Shaping a nanobody against the bacterial RNA-binding protein KhpA

The surface of KhpA that this nanobody covers spans helices, the loop between them and the edge of a strand, mixing hydrophobic side chains with arginines and glutamates. Nothing here is measured: structures and outcomes alike are computed predictions.

Target sequence: MFKELVEQIAKAIADHPDKVQVTEVVGERTCVLELRVAPEDLGKIIGRQGRTARAIRTILSAAATKQGKRAVLEILE

Starting nanobody: QVQLVESGGGLVQPGGSLRLSCVDSRSTISIYENNWYRQAPGKERELVAALLRSGGTAYADSVKGRFTISRDNAKNTVYLQMRDLKPEDTAVYYCNLQGLGGDGDDPWGQGTQVTVSS

In silico complex, binder last:
Amino acid sequence: MFKELVEQIAKAIADHPDKVQVTEVVGERTCVLELRVAPEDLGKIIGRQGRTARAIRTILSAAATKQGKRAVLEILE
Amino acid sequence: QVQLVESGGGLVQPGGSLRLSCVDSRSTISIYENNWYRQAPGKERELVAALLRSGGTAYADSVKGRFTISRDNAKNTVYLQMRDLKPEDTAVYYCNLQGLGGDGDDPWGQGTQVTVSS
């Protein structure tokens, strides 16, 4: 669920959606969503004012809270 | 509680170089994404450079090839090396730390003025 959520948002933003990869690493209290994108898409994922990445993290956090969990987003290239 | 301090700005001629520094005495910068922004008079603040925790970087098109973001974990310091400076780089430069969870307000420092003029 978290993996698919992050994938759909990132693919909608990226110029190279075929390069979007999401890995979910499940910890005891925290899930880490690792988002890999093409290097040329990093700026779009972060956003001109940093708001895009923050918005994705806010949505992910809300979805995780519904399930009694924490989830964070690590952006990788 | 978090207090970011930018430094290294100043007046420089076109073609010159400056290195900006950002330190925070109360947090470990490596657990955050480390970003530099700038704001020129009458304009919105814009992302200049971003450094991911993994070491990946992103730059605004206007500074690509001229600016380099880096981090020294031992000194808990983020740098912005600026080369081949142009008058349009004139702005107040701010560093910013963004957490991975998207919760809360990430703090901003006072900024450091960079002025590029003949």
């Amino acid at each position: 669920m978290f993996k698919e959520l992050v994938e759909q948002i990132a693919k909608a933003i990226a110029d190279h959606p075929d390069k979007v990869q999401v890995t979910e690493v499940v910890g005891e209290r925290t899930c880490v969503l690792e988002l890999r994108v093409a290097p040329e898409d990093l700026g779009k994922i972060i956003g001109r004012q940093g708001r895009t990445a923050r918005a994705i993290r806010t949505i992910l956090s809300a979805a995780a809270t519904k399930q009694g969990k924490r989830a964070v987003l690590e952006i990788l290239e | 509680q978090v207090q970011l301090v930018e430094s290294g700005g100043g007046l420089v001629q076109p073609g010159g170089s400056l290195r900006l520094s950002c330190v925070d005495s109360r947090s470990t910068i490596s657990i955050y994404e480390n970003n530099w922004y700038r704001q020129a008079p009458g304009k919105e603040r814009e992302l200049v450079a971003a450094l991911l925790r993994s070491g990946g970087t992103a730059y605004a098109d206007s500074v690509k090839g001229r600016f380099t973001i880096s981090r020294d974990n031992a000194k808990n310091t983020v740098y912005l090396q600026m080369r081949d400076l142009k008058p349009e780089d004139t702005a107040v430069y701010y560093c910013n730390l963004q957490g991975l969870g998207g919760d809360g307000d990430d703090p901003w420092g006072q900024g450091t003025q960079v002025t590029v003029s003949s």

Numbering is sequential along each chain, not by antibody convention. At the start, the binder's Leu100 pairs its backbone with target Leu73, while binder Glu33, Arg53 and Asp106 form salt bridges with target Arg57, Glu74 and Arg54, respectively.

1. Where does the binder with Ala50Trp and Gly101Ser land relative to the starting design? Far above it in the prediction, and both mutations are kept. In CDR2, Ala50 only grazes target Ile46, whereas the broad tryptophan ring lies against target Ile46, Gly50 and Ala53, where small residues plausibly leave it room. In CDR3, Ser101 adds a hydrogen bond to target Arg70. This step alone cannot divide the credit.

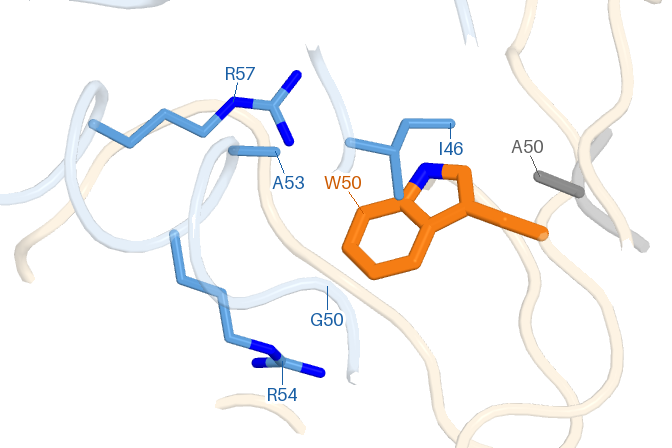
Ala50Trp, with the old side chain gray, the new one orange and target residues, including Ile46, Gly50 and Ala53, blue. Here and below, any dashes link polar atoms that lie close in one sampled model; only those that persist from model to model count as bonds in the text.

2. Will the target be bound less tightly after Ser54Leu? No, tighter binding is predicted, and the mutation is carried forward. This CDR2 serine only brushes target Ile75, Leu76 and Glu77. Leucine rests against Leu76, as binder Leu52 now does too, so the gain may come from covering that hydrophobic side chain.

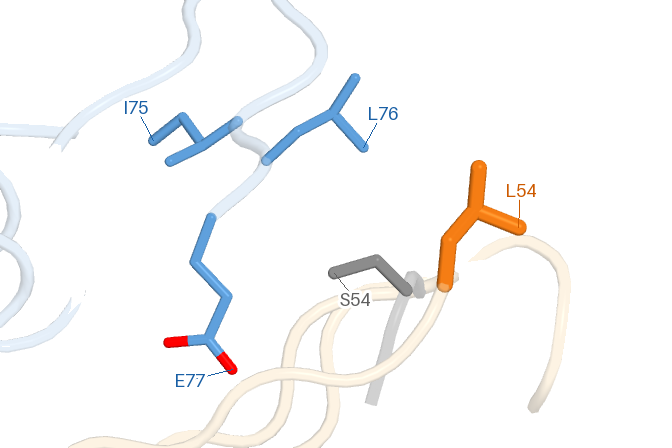
Ser54Leu beside target Ile75, Leu76 and Glu77.

3. Can the variant with Trp50Ala and Asp103Tyr out-bind the best design so far? No, it is predicted to fall far short. Tyr103 in CDR3 leans on target Ser61, which aspartate hardly reaches, but alanine gives up the ring's contact with target Ile46 and Gly50. The missing ring is a likely cause, though the two mutations are entangled here.

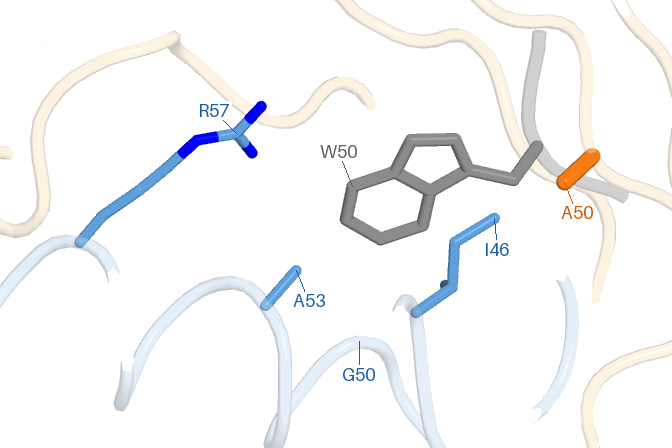
Trp50Ala facing target Ile46, Gly50 and Ala53.

4. How does binding shift, if at all, with Trp50Ala alone? Predicted binding shifts sharply downward. The close fit against target Ile46 and Gly50 disappears again, and although framework residues Leu47 and Tyr37 of the binder take up contact there, they do not compensate. This isolates Trp50 as a major contributor.

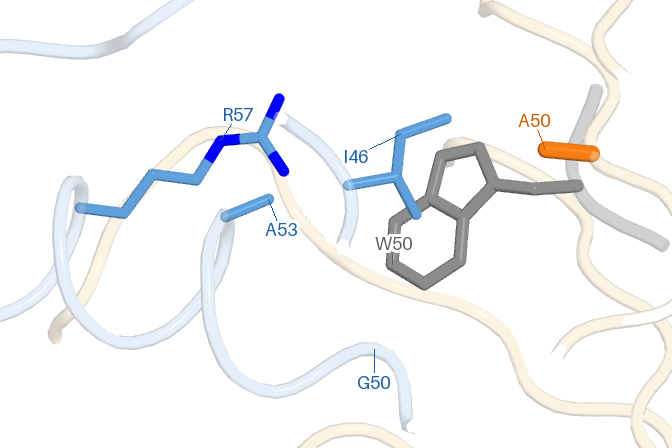
Trp50Ala with target Ile46, Gly50, Ala53 and Arg57.

5. Where does Thr57Pro land relative to the best design so far? Far below it, as modelled. This CDR2 threonine lightly touches target Leu42 and Glu77, and proline still skims Leu42, so the contacts do not explain the drop. Proline lacks a backbone NH and restricts the chain, which may strain CDR2.

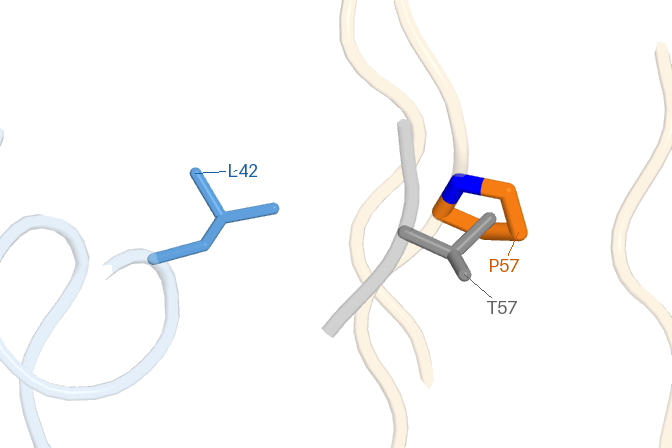
Thr57Pro near target Leu42.

6. Will the target be held less tightly after Arg53His and Asp103Asn? Yes, weaker binding is expected. In CDR2, His53 hydrogen-bonds to target Glu74 but loses arginine's salt bridge, while Asn103 gains a hydrogen bond to target Ser61. A mostly neutral histidine may suit glutamate less well, though removing the charge of Asp103 near target Arg70 could also matter.

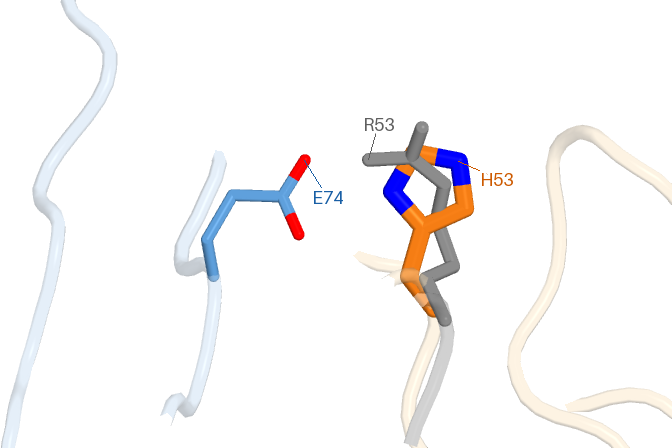
Arg53His beside target Glu74.

7. Can Trp50Ala with Thr57Ala out-bind the best design so far? No, it falls far short in the prediction. Both alanines make only glancing contact, Ala50 with target Ile46 and Ala57 with target Leu42. Since removing the tryptophan is very costly by itself, this step says little about Ala57.

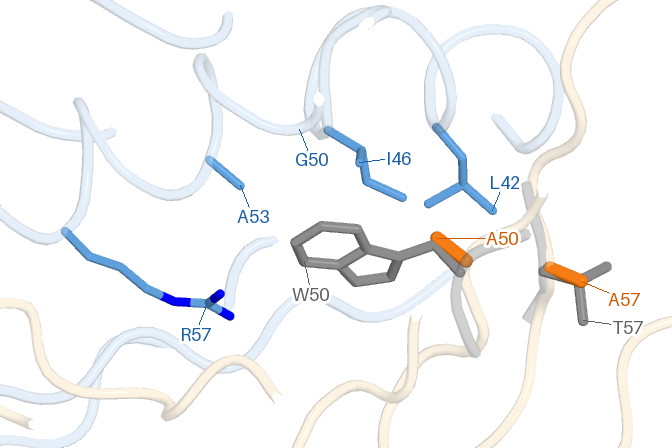
Trp50Ala and Thr57Ala with target Leu42, Ile46, Gly50 and Ala53.

8. Which way, if either, does Gly56Leu shift binding? Steeply downward, by computation. Leucine presses against target Leu42 and Glu77, which this CDR2 glycine scarcely meets, but binder Glu44 loses its salt bridge to target Arg48. The loop may need glycine's small size or backbone freedom more than extra contact.

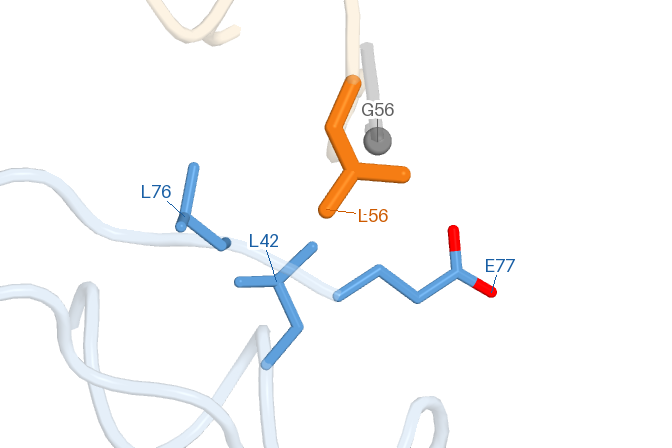
Gly56Leu near target Leu42, Leu76 and Glu77.

9. Where does Gly56Asn with Asp103Tyr land against the best design so far? It is predicted to land far below. Asn56 gains a hydrogen bond to target Glu77, and Tyr103 meets target Ser61 and bonds to the backbone of target Ala62. Meanwhile, binder Leu52 parts from target Leu76, and binder Gln98 loses its bond to target Arg54. Either mutation could be responsible.

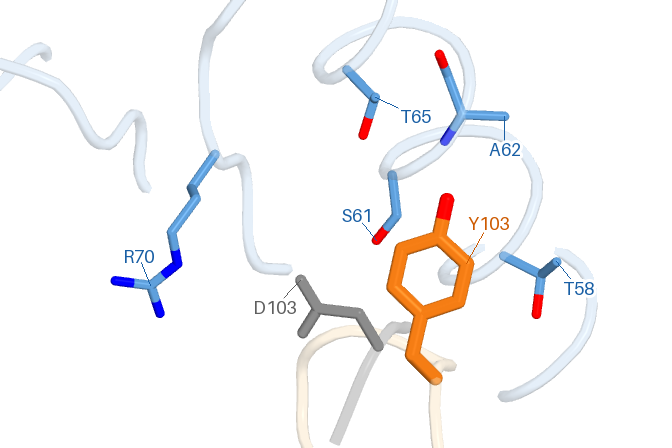
Asp103Tyr among target Ser61, Ala62 and Arg70.

10. Will the target be bound less tightly after Thr57Ala and Asn96Gln? No, more tightly according to the model, and both mutations are kept. Ala57 grazes target Leu42 and Glu77 just as threonine does. In CDR3, the longer Gln96 just reaches target Arg54, where asparagine has no steady contact. Binder Trp50 regains target Ala53, but that also happens in losing variants, so the contacts neither explain the gain nor assign it to one mutation.

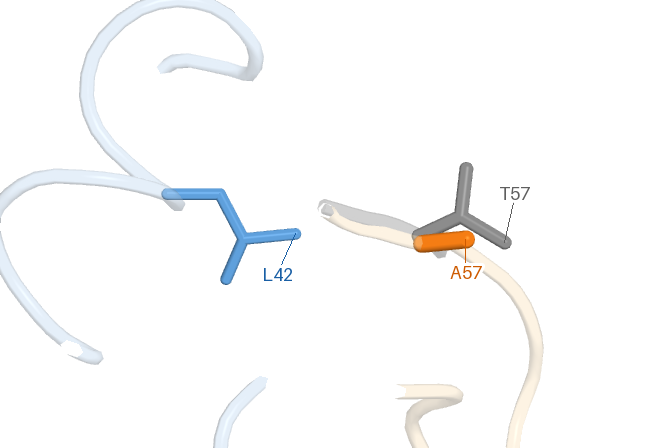
Thr57Ala near target Leu42.

11. Can Leu52Ile with Gly55Asp out-bind the best design so far? No, it is predicted to fall far short. The variant cannot be placed reliably on the target, so its contacts are unknown. Beforehand, Leu52 nestles against target Leu42, Ile75 and Leu76, and Gly55 lies near target Glu77. Isoleucine's branching might spoil that fit, or aspartate might repel the glutamate.

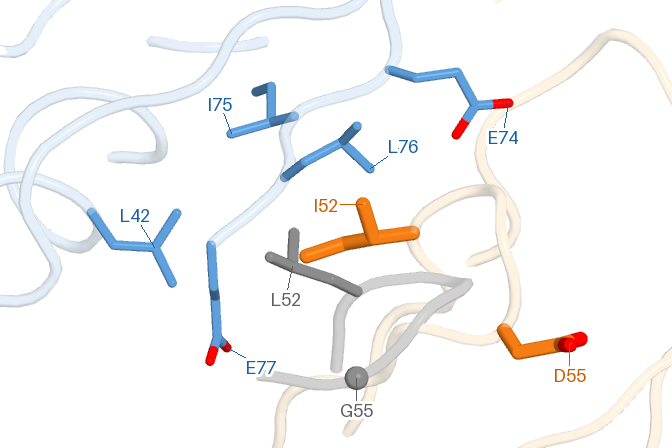
Leu52Ile and Gly55Asp with target Leu42, Ile75, Leu76 and Glu77.

12. How does binding shift, if at all, with Gly55Tyr and Gly102Gln? The predicted shift is far downward, again without a trustworthy bound structure. Gly55 originally skims target Glu77, and Gly102 in CDR3 skims target Arg57, Thr58 and Ser61. Larger residues might crowd either site or distort the loops.

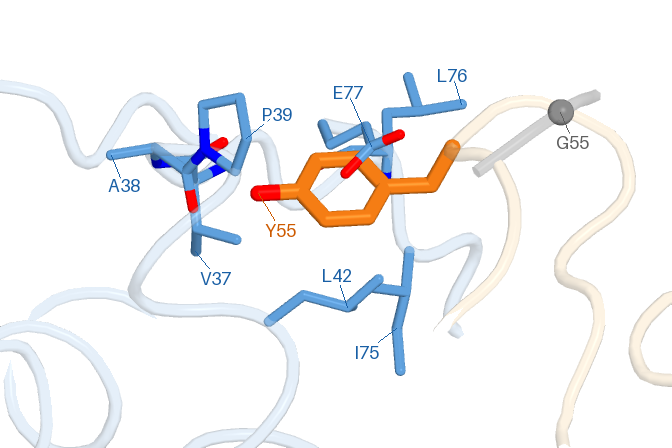
Gly55Tyr, laid onto the earlier design's pose, near target Pro39, Leu42 and Glu77.

13. Where does Leu52Trp with Ala57Gly land relative to the best design so far? Far below it in the model. Trp52 keeps target Leu42 and Ile75, trades Leu76 for Ile46, and hydrogen-bonds to target Glu77, as does the backbone of Gly57. Binder Ala58 and Leu47 lose their close contact with target Leu42 and Gln49, respectively. The ring may displace its neighbours, or glycine may loosen CDR2.

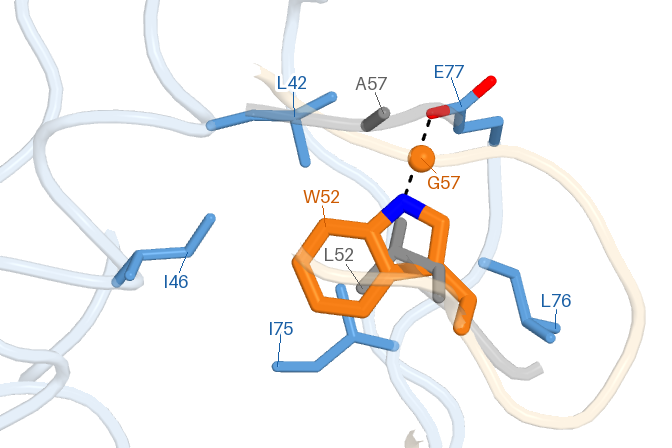
Leu52Trp and Ala57Gly with target Leu42, Ile46, Ile75 and Glu77.

14. Will the target be held less tightly after Arg53His and Ser101Trp? Yes, much less tightly, as computed. Ser101 by now only brushes the target, while tryptophan spreads over target Arg70, Ala71 and Val72. As in step 6, His53 forfeits the salt bridge to target Glu74, and binder Leu52 slips off target Leu76. The repetition suggests that Arg53 matters, although no step changes it alone.

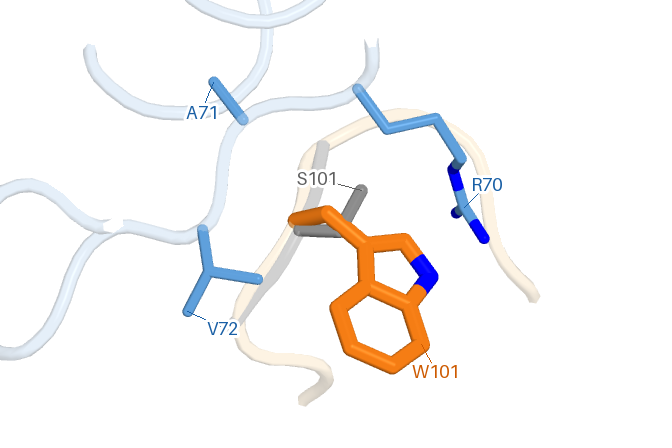
Ser101Trp beside target Arg70, Ala71 and Val72.

15. Can Gly56Ile with Ser101Asp out-bind the best design so far? No, its predicted binding falls far short. Light touches become a salt bridge from Asp101 to target Arg70 and close contact between Ile56 and target Glu77, yet binder Leu52 again loses target Leu76. Every variant replacing Gly56 fares badly, making that mutation the likelier cause.

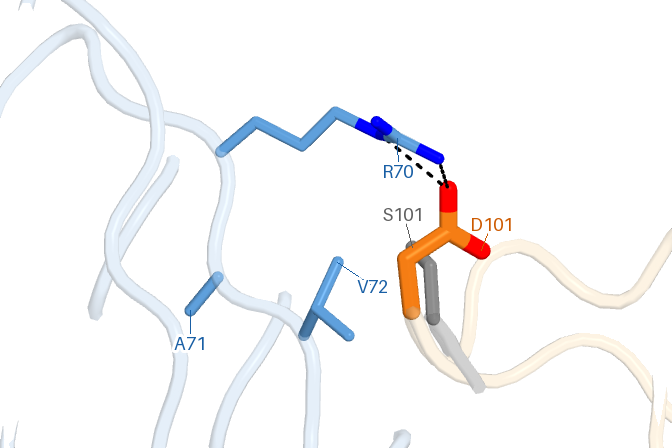
Ser101Asp beside target Arg70, Ala71 and Val72.

16. Does binding shift with Ser101Ala? Not appreciably in the prediction, so serine stays. Both residues sit loosely by target Arg57, Arg70 and Ala71. The hydroxyl appears dispensable here, consistent with Trp50 supplying much of the gain in step 1.

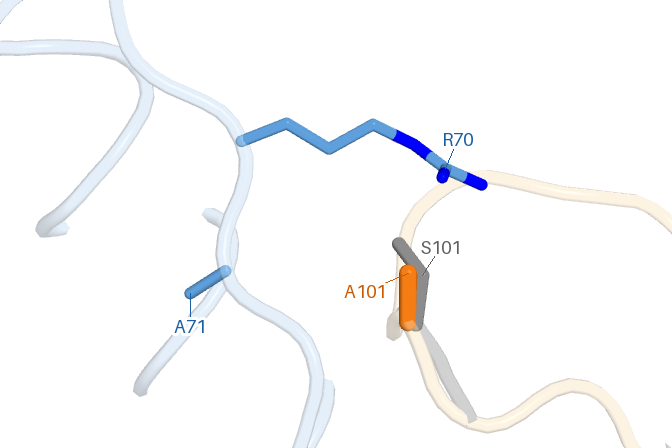
Ser101Ala near target Arg70 and Ala71.

The best design overall comes from step 10 and carries Ala50Trp, Ser54Leu, Thr57Ala, Asn96Gln and Gly101Ser. It is predicted to bind far better than the starting nanobody, with a confidently modelled interface.

Final sequence: QVQLVESGGGLVQPGGSLRLSCVDSRSTISIYENNWYRQAPGKERELVAWLLRLGGAAYADSVKGRFTISRDNAKNTVYLQMRDLKPEDTAVYYCQLQGLSGDGDDPWGQGTQVTVSS

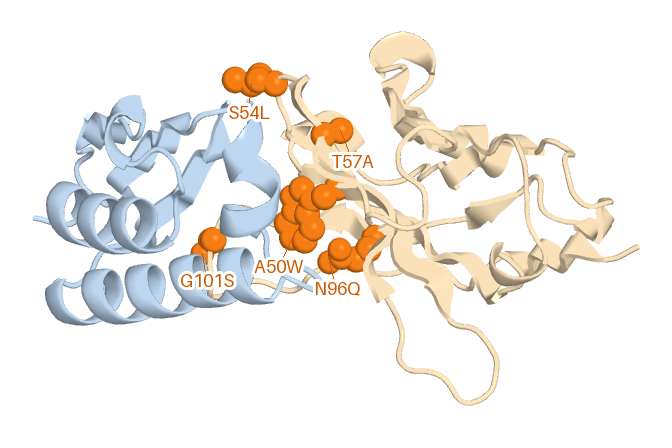
The final complex, with the target pale blue, the binder pale orange and side chains that differ from the start as orange spheres.

The predictions favor a binder whose CDR2 covers the target's hydrophobic surface. The clearest preferences are a large aromatic at binder position 50, over target Ile46, Gly50 and Ala53, and a hydrophobic leucine at 54, against target Leu76. Paired mutations suggest, less firmly, keeping binder Leu52 against target Leu42, Ile75 and Leu76, and a positive Arg53 opposite target Glu74.

Around this core, the best model retains the backbone pairing of binder Leu100 with target Leu73, framework contacts with target Gln49, and salt bridges from binder Glu33, Glu44 and Asp103 to target Arg57, Arg48 and Arg70. In the binder, Ala57 and Gln96 are favored as a pair, and position 101 accepts serine or alanine. The predictions argue against alanine at 50, proline at 57 and replacing Gly56, and more tentatively against replacing Gly55. Added contacts do not help these designs reliably, since they often come with the loss of existing ones.